# Covering an aromatic sheet with a minibinder

Aromatic and aliphatic side chains spread across a protein's strands pose an awkward chemical problem. A partner has to cover them closely enough to exclude water while accommodating the charged groups nearby. Here that surface belongs to a TF-B3 domain-containing protein from Coptis chinensis, and the partner is a 67-residue minibinder. All structures and outcomes come from computation, not experiment.

Target sequence: MSNFEDLYYGLFYSSKTNFDTCTMQRIPKKFVCKYGKYLPDVVALKDPSDAVWHVELKNVDGDVWIRSGWQEFIEHHSICAGHFLIFKYDGKLQFYVLIFDMSGNEIDYLPKGLHNHGEKCCVPEKQGEYGTDVALLDVSSNGDDSISKRRSSKRASVTRIPVNTEEKDGVIQKASSFKSKFPFFKVSMQPSYMKGRYVPMPVSFYRRYLPEGLDRIRIQASDGRRKWLVQCFPNCGHMRLNNGVAHFMLECNVKIGDICVFELIKKKDPVLKANILRRD

Starting binder: MSKEKYLRAESVEQNKLNEEEDKDGKAKFRWIIYFYDNDKKMKLDVEYTVDKDGNVEVTDMKIEEID

Here is the predicted structure of the unmutated complex.
Amino acid sequence: MSNFEDLYYGLFYSSKTNFDTCTMQRIPKKFVCKYGKYLPDVVALKDPSDAVWHVELKNVDGDVWIRSGWQEFIEHHSICAGHFLIFKYDGKLQFYVLIFDMSGNEIDYLPKGLHNHGEKCCVPEKQGEYGTDVALLDVSSNGDDSISKRRSSKRASVTRIPVNTEEKDGVIQKASSFKSKFPFFKVSMQPSYMKGRYVPMPVSFYRRYLPEGLDRIRIQASDGRRKWLVQCFPNCGHMRLNNGVAHFMLECNVKIGDICVFELIKKKDPVLKANILRRD
Amino acid sequence: MSKEKYLRAESVEQNKLNEEEDKDGKAKFRWIIYFYDNDKKMKLDVEYTVDKDGNVEVTDMKIEEID
Repeated sequence: MSNFEDLYYGLFYSSKTNFDTCTMQRIPKKFVCKYGKYLPDVVALKDPSDAVWHVELKNVDGDVWIRSGWQEFIEHHSICAGHFLIFKYDGKLQFYVLIFDMSGNEIDYLPKGLHNHGEKCCVPEKQGEYGTDVALLDVSSNGDDSISKRRSSKRASVTRIPVNTEEKDGVIQKASSFKSKFPFFKVSMQPSYMKGRYVPMPVSFYRRYLPEGLDRIRIQASDGRRKWLVQCFPNCGHMRLNNGVAHFMLECNVKIGDICVFELIKKKDPVLKANILRRD
Repeated sequence: MSKEKYLRAESVEQNKLNEEEDKDGKAKFRWIIYFYDNDKKMKLDVEYTVDKDGNVEVTDMKIEEID
């Protein structure tokens, strides 16, 4: 039935920093056109565990943004780029929310008090750049369809070592001189990778060196002691390393502009040894 | 109880809509999310693209009650 459906909207999480350096999220324009003038300045977001977050709504040039309170909600649920949220407006002061992760699975909703014990260290700090809607393509659930069925696209536009136009950057020179007896690929860390919590792998590397249908790989720190199990998903001319790679990036303090060099040191049950070349 | 009037997920279907990326590296996807609003079964159908840099753009979205 039609009118009933107008109370819902969905969105991919995106992080935008504005004048107050606050994390903000725009509400879809179609919903705002219908309900924008009725929305209060503060609403409650209610998740399936009955936890409630109060967030400020602000109208800016006809767009409505979720502002103060949004970051706390995001941090509590470890929401990052690629998460999808469904909202239902109750017509008054509240939205009910469903949250799905990058793989399309509904998240586990923890009570507020429990989350304060700080598994937040698994969520990277907001390293995204202003003005980019960050939505992660990555929809792979761990253990499902896309990875096992998918071969990489035929034409890779190369390893996206995004061209940092500053060729004089010392980290680019270090990366150019990197040598190994193992197959390796390089990734210049971009804002979208940090926001999206993924790392691209060139399809040519994947096709040449890795088993077909690989759905997981292990990253090893250069010290040989720390290891992360990371899921793989084919996408857009490269394989993406996703679920789990954010722990690697966080624990190794990976920053935008660093170049990560991944050496394939073991082909069976593959292991990538990570070497992080710091820009600074 | 948390189930009284609240949304709860049912299932998600995910499909890549083009077998090959175009020359710009854009991939097109469709998510269909089935969920409940109390006893009402709902379907959210979202289409989106992802470019070579990982940026997502929603190109269509529909929500409807089913059966």

At the outset, the binder's second strand lays W31, I33 and F35 across a target patch that includes F12, F84, I86 and L98. Binder D37 adds a hydrogen bond to target Y8 and a salt bridge to target K88. Each mutant is made from, and compared with, the best design so far: the incumbent.

## 1. W31F

Is W31F expected to strengthen or weaken binding?

Prediction: Weaken it.

The binder's tryptophan rests against target F12, F84 and G104. Phenylalanine keeps F84 and G104 but loses F12, and the binder shifts. The smaller ring probably cannot span the patch.

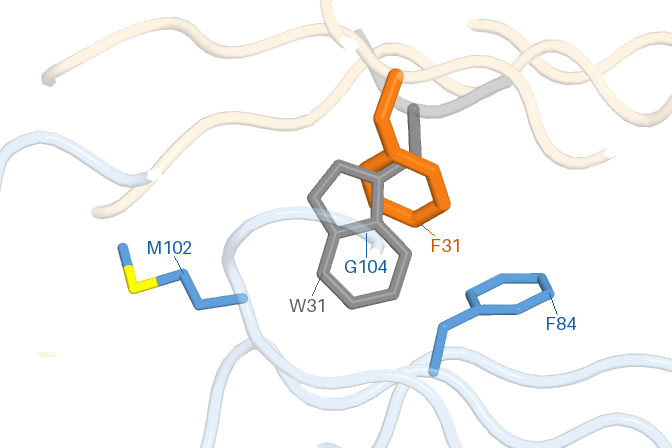
W31F near target F84, M102 and G104, with the old binder overlaid on the new pose, the old side chain gray, the new one orange and target residues blue. The close-ups each come from a single predicted structure, whose polar contacts are dashed; the text counts only contacts that most of the models share.

## 2. Y48T

Does Y48T disrupt association with the target?

Prediction: Yes, modelled association suffers.

On binder strand 3, threonine still meets target F12, as tyrosine does. However, the pose moves: binder W31 trades target F84 for M102, and binder D37 and M61 stop packing against target Y8 and G10, respectively. The large ring may help seat the whole sheet.

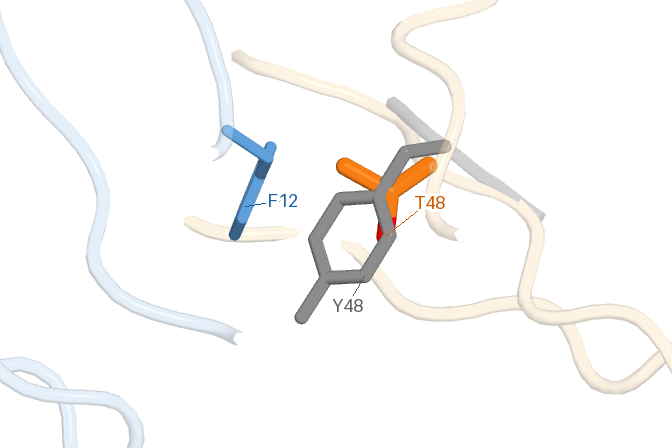
Y48T overlaid beside target F12.

## 3. R8E

Does the R8E mutant retain less affinity than the incumbent?

Prediction: No, expected affinity is about the same.

Arginine on binder strand 1 only grazes target L98. Glutamate, in a different pose, grazes target L250. Neither charge appears to contribute much, and the incumbent stays.

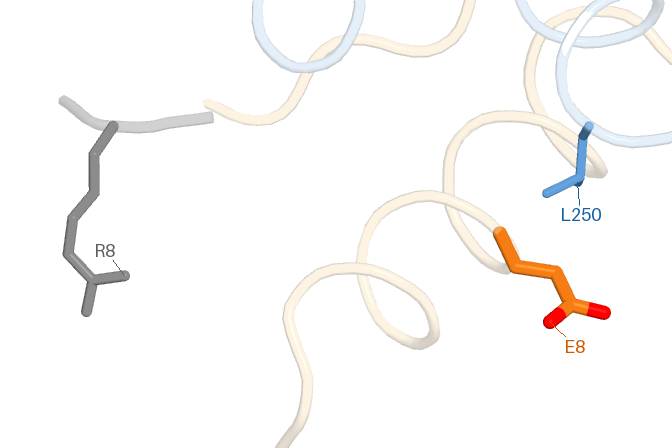
R8E overlaid beside target L250.

## 4. S2V and W31S

Would S2V with W31S make a stronger or weaker binder?

Prediction: Weaker.

Serine at binder position 31 gives up tryptophan's packing for a faint touch of target F84. Valine at loop position 2 loses a marginal contact with target P48, and the binder docks differently. Losing the indole is the likelier cause, given W31F, though this pair does not separate the effects.

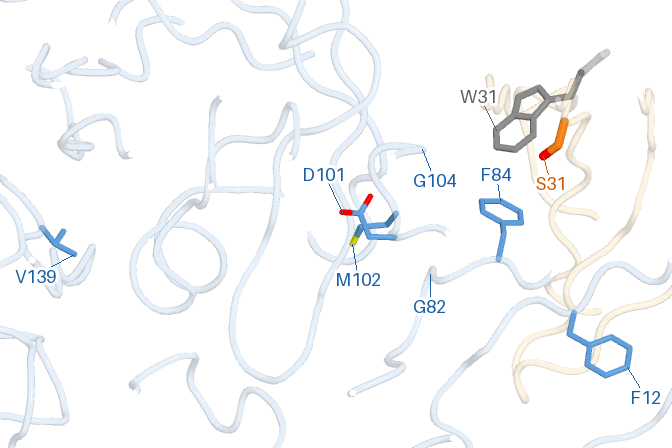
W31S among target residues including F12, F84, M102 and G104.

## 5. Q14L and K52D

Do Q14L and K52D improve binding over the incumbent?

Prediction: No, computed binding is on a par.

Leucine on binder strand 1 loses glutamine's light contact with target S103 and G104. In a binder loop, aspartate replaces an unengaged lysine and forms a salt bridge and backbone hydrogen bond with target R216 as the pose shifts. The cost of shedding water may offset these bonds. Neither substitution is kept.

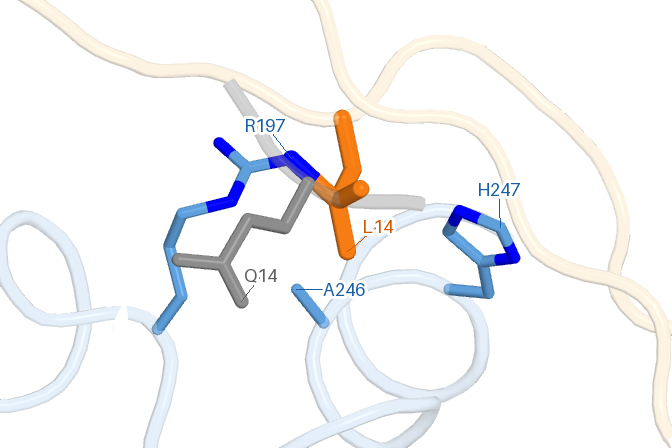
Q14L overlaid near target R197, A246 and H247.

## 6. V50R

Is V50R a gain, a loss or a wash?

Prediction: A loss.

Valine on binder strand 3 has no lasting target contact, and arginine merely brushes target M102 in a different pose. These contacts do not explain the decline.

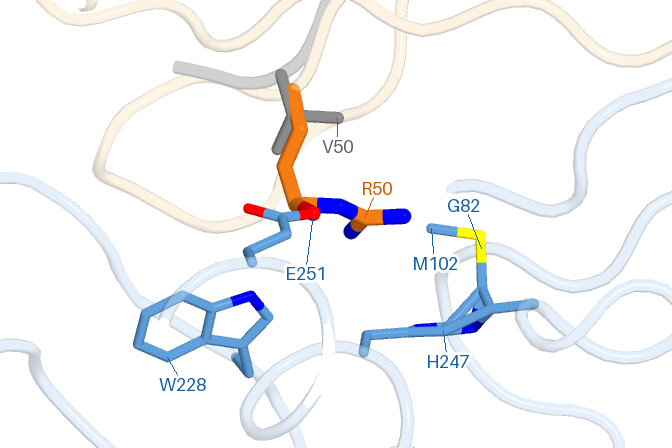
V50R overlaid near target G82, M102, W228, H247 and E251.

## 7. S2M

Should S2M strengthen or weaken binding?

Prediction: Neither; modelled binding stays about the same.

The binder's loop serine only skims target P48, and methionine finds no steady partner. With nothing to bury it against, the extra hydrophobic surface seems to offer little. Serine stays.

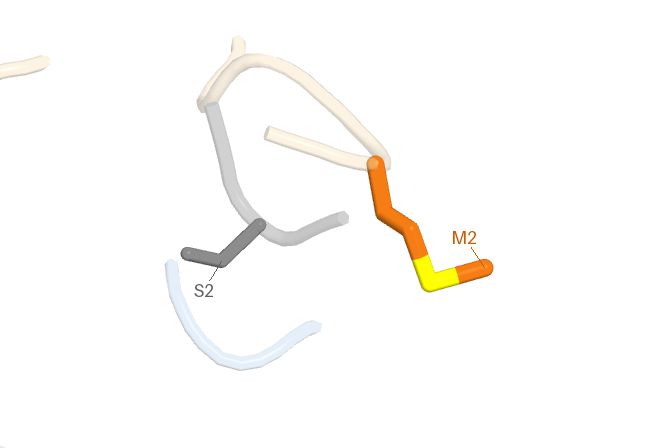
S2M, with the old binder laid onto the new pose.

## 8. K16Q and E64K

Do K16Q and E64K disrupt association?

Prediction: No, they are expected to promote it.

Lysine 16 on binder strand 1 has no steady contact, whereas glutamine settles against target W228 and L229. Position 64, on strand 4, only grazes target E5 before and after. As the pose shifts, binder Q14 meets target N243, binder A27 meets target L229, and binder G25 makes a backbone hydrogen bond to target R216.

A neutral residue at 16 may suit this arginine-rich region, while a positive one at 64 may suit target E5. Neither can be credited alone, and both pass into the new incumbent.

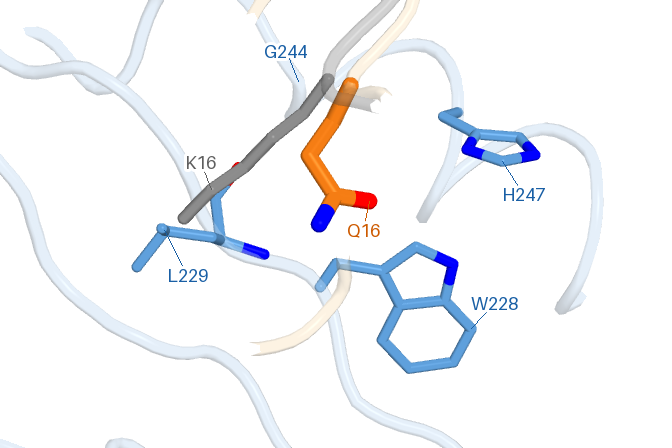
K16Q overlaid near target W228, L229, G244 and H247.

## 9. I63Y

Does the I63Y mutant retain less affinity than the incumbent?

Prediction: Yes, computed affinity falls.

Either side chain on binder strand 4 lies against target Y8, but with tyrosine, binder M42 loses target F4. The bulkier ring may fit this corner less well than branched isoleucine.

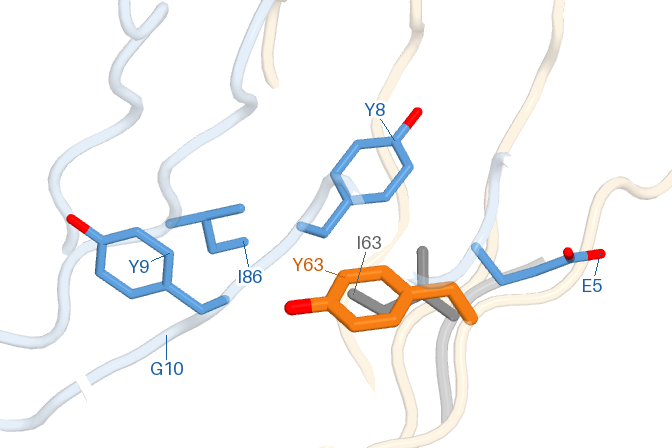
I63Y with target E5, Y8, Y9, G10 and I86.

## 10. F29I and K64A

Would F29I with K64A give a stronger or weaker binder?

Prediction: Weaker.

In the incumbent, F29 on binder strand 2 covers target L229, V230, Q231 and N243. Isoleucine holds none of them, and binder Q14 and Q16 also lose contacts as the pose shifts. Alanine 64, like lysine, hardly engages target E5. The missing ring is the plausible cause, although the lost charge could contribute.

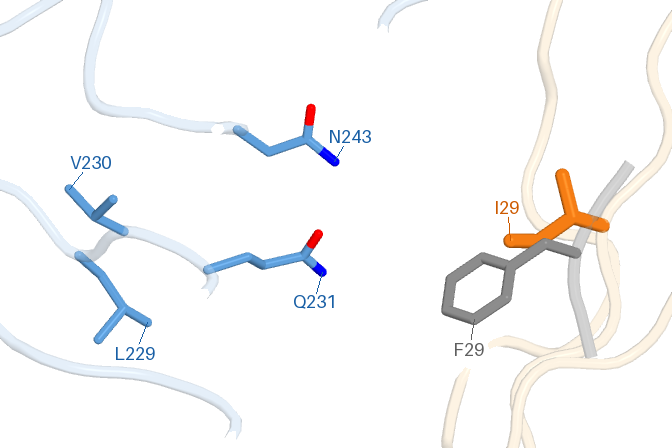
F29I with target L229, V230, Q231 and N243.

## 11. M61T

Does M61T improve binding over the incumbent?

Prediction: No, modelled binding declines.

Methionine on binder strand 4 lies over target G10, where the absence of a side chain leaves room. Threonine loses that contact and only brushes target K30. It is probably too short to fill the space.

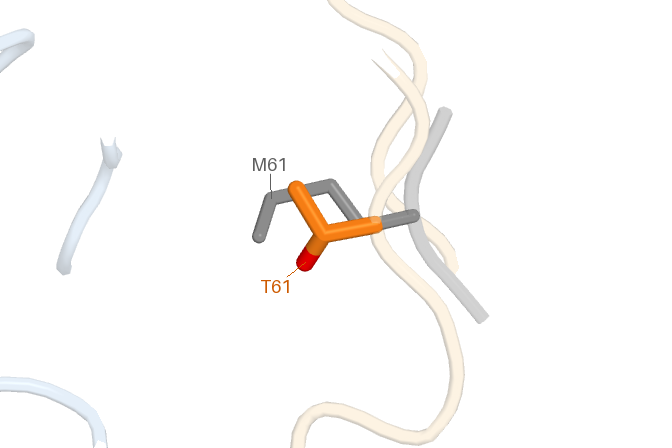
M61T, with the old binder laid onto the new pose.

## 12. D51H

A quick check on D51H: gain, loss or wash?

Prediction: Loss.

Aspartate on binder strand 3 lightly touches target D215 and R216. Histidine gains a backbone hydrogen bond to R216, but binder W31, I33 and D37 lose packing with target M102, I86 and Y8, respectively. Those losses appear to outweigh the new bond.

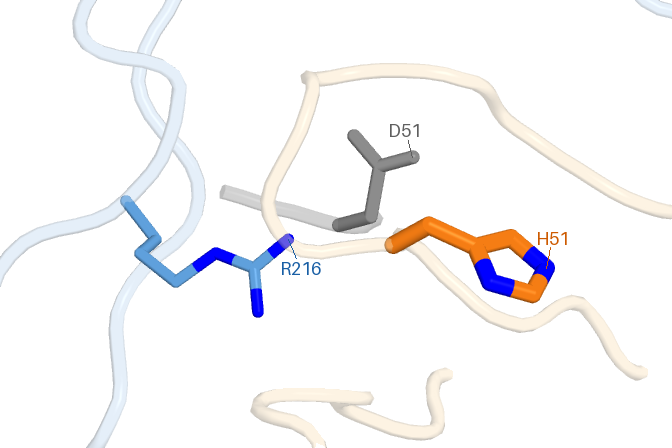
D51H beside target R216.

## 13. D51P

Is D51P expected to strengthen or weaken binding?

Prediction: Neither; it stays about level.

Proline keeps aspartate's glancing contacts. Binder K52 gains packing with target R216 and a salt bridge to target D269, while binder G54 loses a backbone hydrogen bond to target D215. The charge at 51 thus seems dispensable, suggesting that histidine's problem lies elsewhere, perhaps in its shape. The incumbent stays.

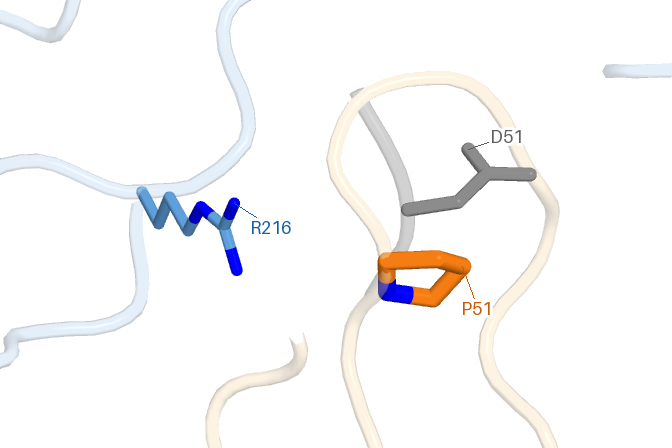
D51P beside target R216.

## 14. E21P

Does E21P disrupt association?

Prediction: No, computed association is essentially unaffected.

The binder's loop glutamate forms a salt bridge with target R216, whereas proline packs against that arginine. Some contacts with target Q231 and N243 disappear. The new packing or a stiffer loop may compensate, but the substitution is not kept.

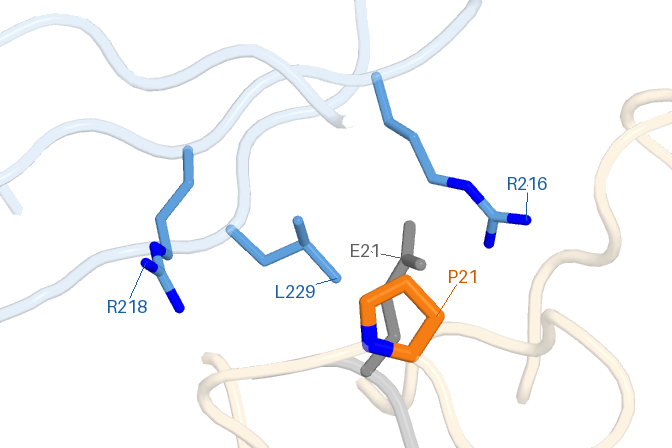
E21P with target R216, R218 and L229.

## 15. A27L

Does the A27L mutant retain less affinity than the incumbent?

Prediction: No, it is expected to hold more.

Alanine on binder strand 2 already touches target L229, and leucine probably buries more of that nonpolar side chain. Binder Q14 gains target R197 and binder I63 gains target Y9, although contacts with target Q231 and D215 are lost. This mutant becomes the incumbent.

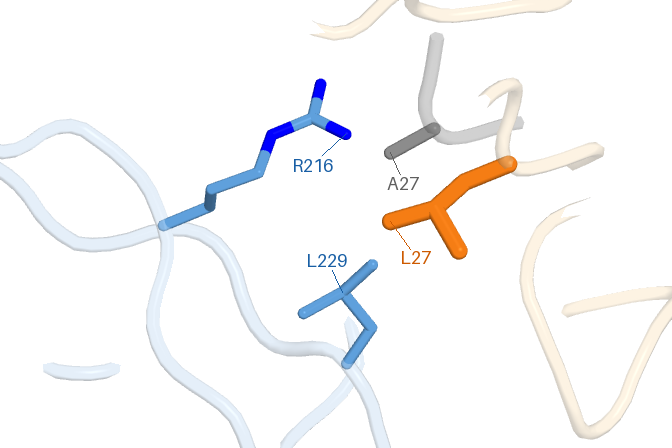
A27L with target R216 and L229.

## What this target wants

The best design carries K16Q, A27L and E64K. Its predicted binding is far better than the starting design's, and its interface is modelled with confidence.

Final binder: MSKEKYLRAESVEQNQLNEEEDKDGKLKFRWIIYFYDNDKKMKLDVEYTVDKDGNVEVTDMKIKEID

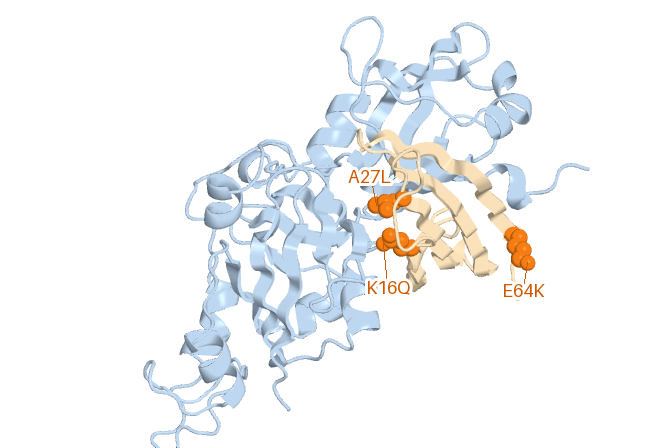
The final complex, with the target pale blue, the binder pale orange and side chains that differ from the start as orange spheres.

The predictions favor broad nonpolar coverage of the target surface around Y8, G10, F12 and F84. On the binder, that means large aromatics at 31 and 48, long methionine at 61 and branched isoleucine at 63. Binder I33 and F35 also cover this surface, though neither is varied.

Around target L229 and N243, the predictions favor leucine at binder position 27 and probably phenylalanine at 29. Binder Q16 and K64 are favored as a pair, although neither has a firm contact in the final model.

The changes to avoid are shrinking binder positions 31, 48 or 61, and introducing tyrosine at 63, arginine at 50 or histidine at 51. An added polar bond to target R216 does not guarantee better predicted binding, especially when packing elsewhere is lost.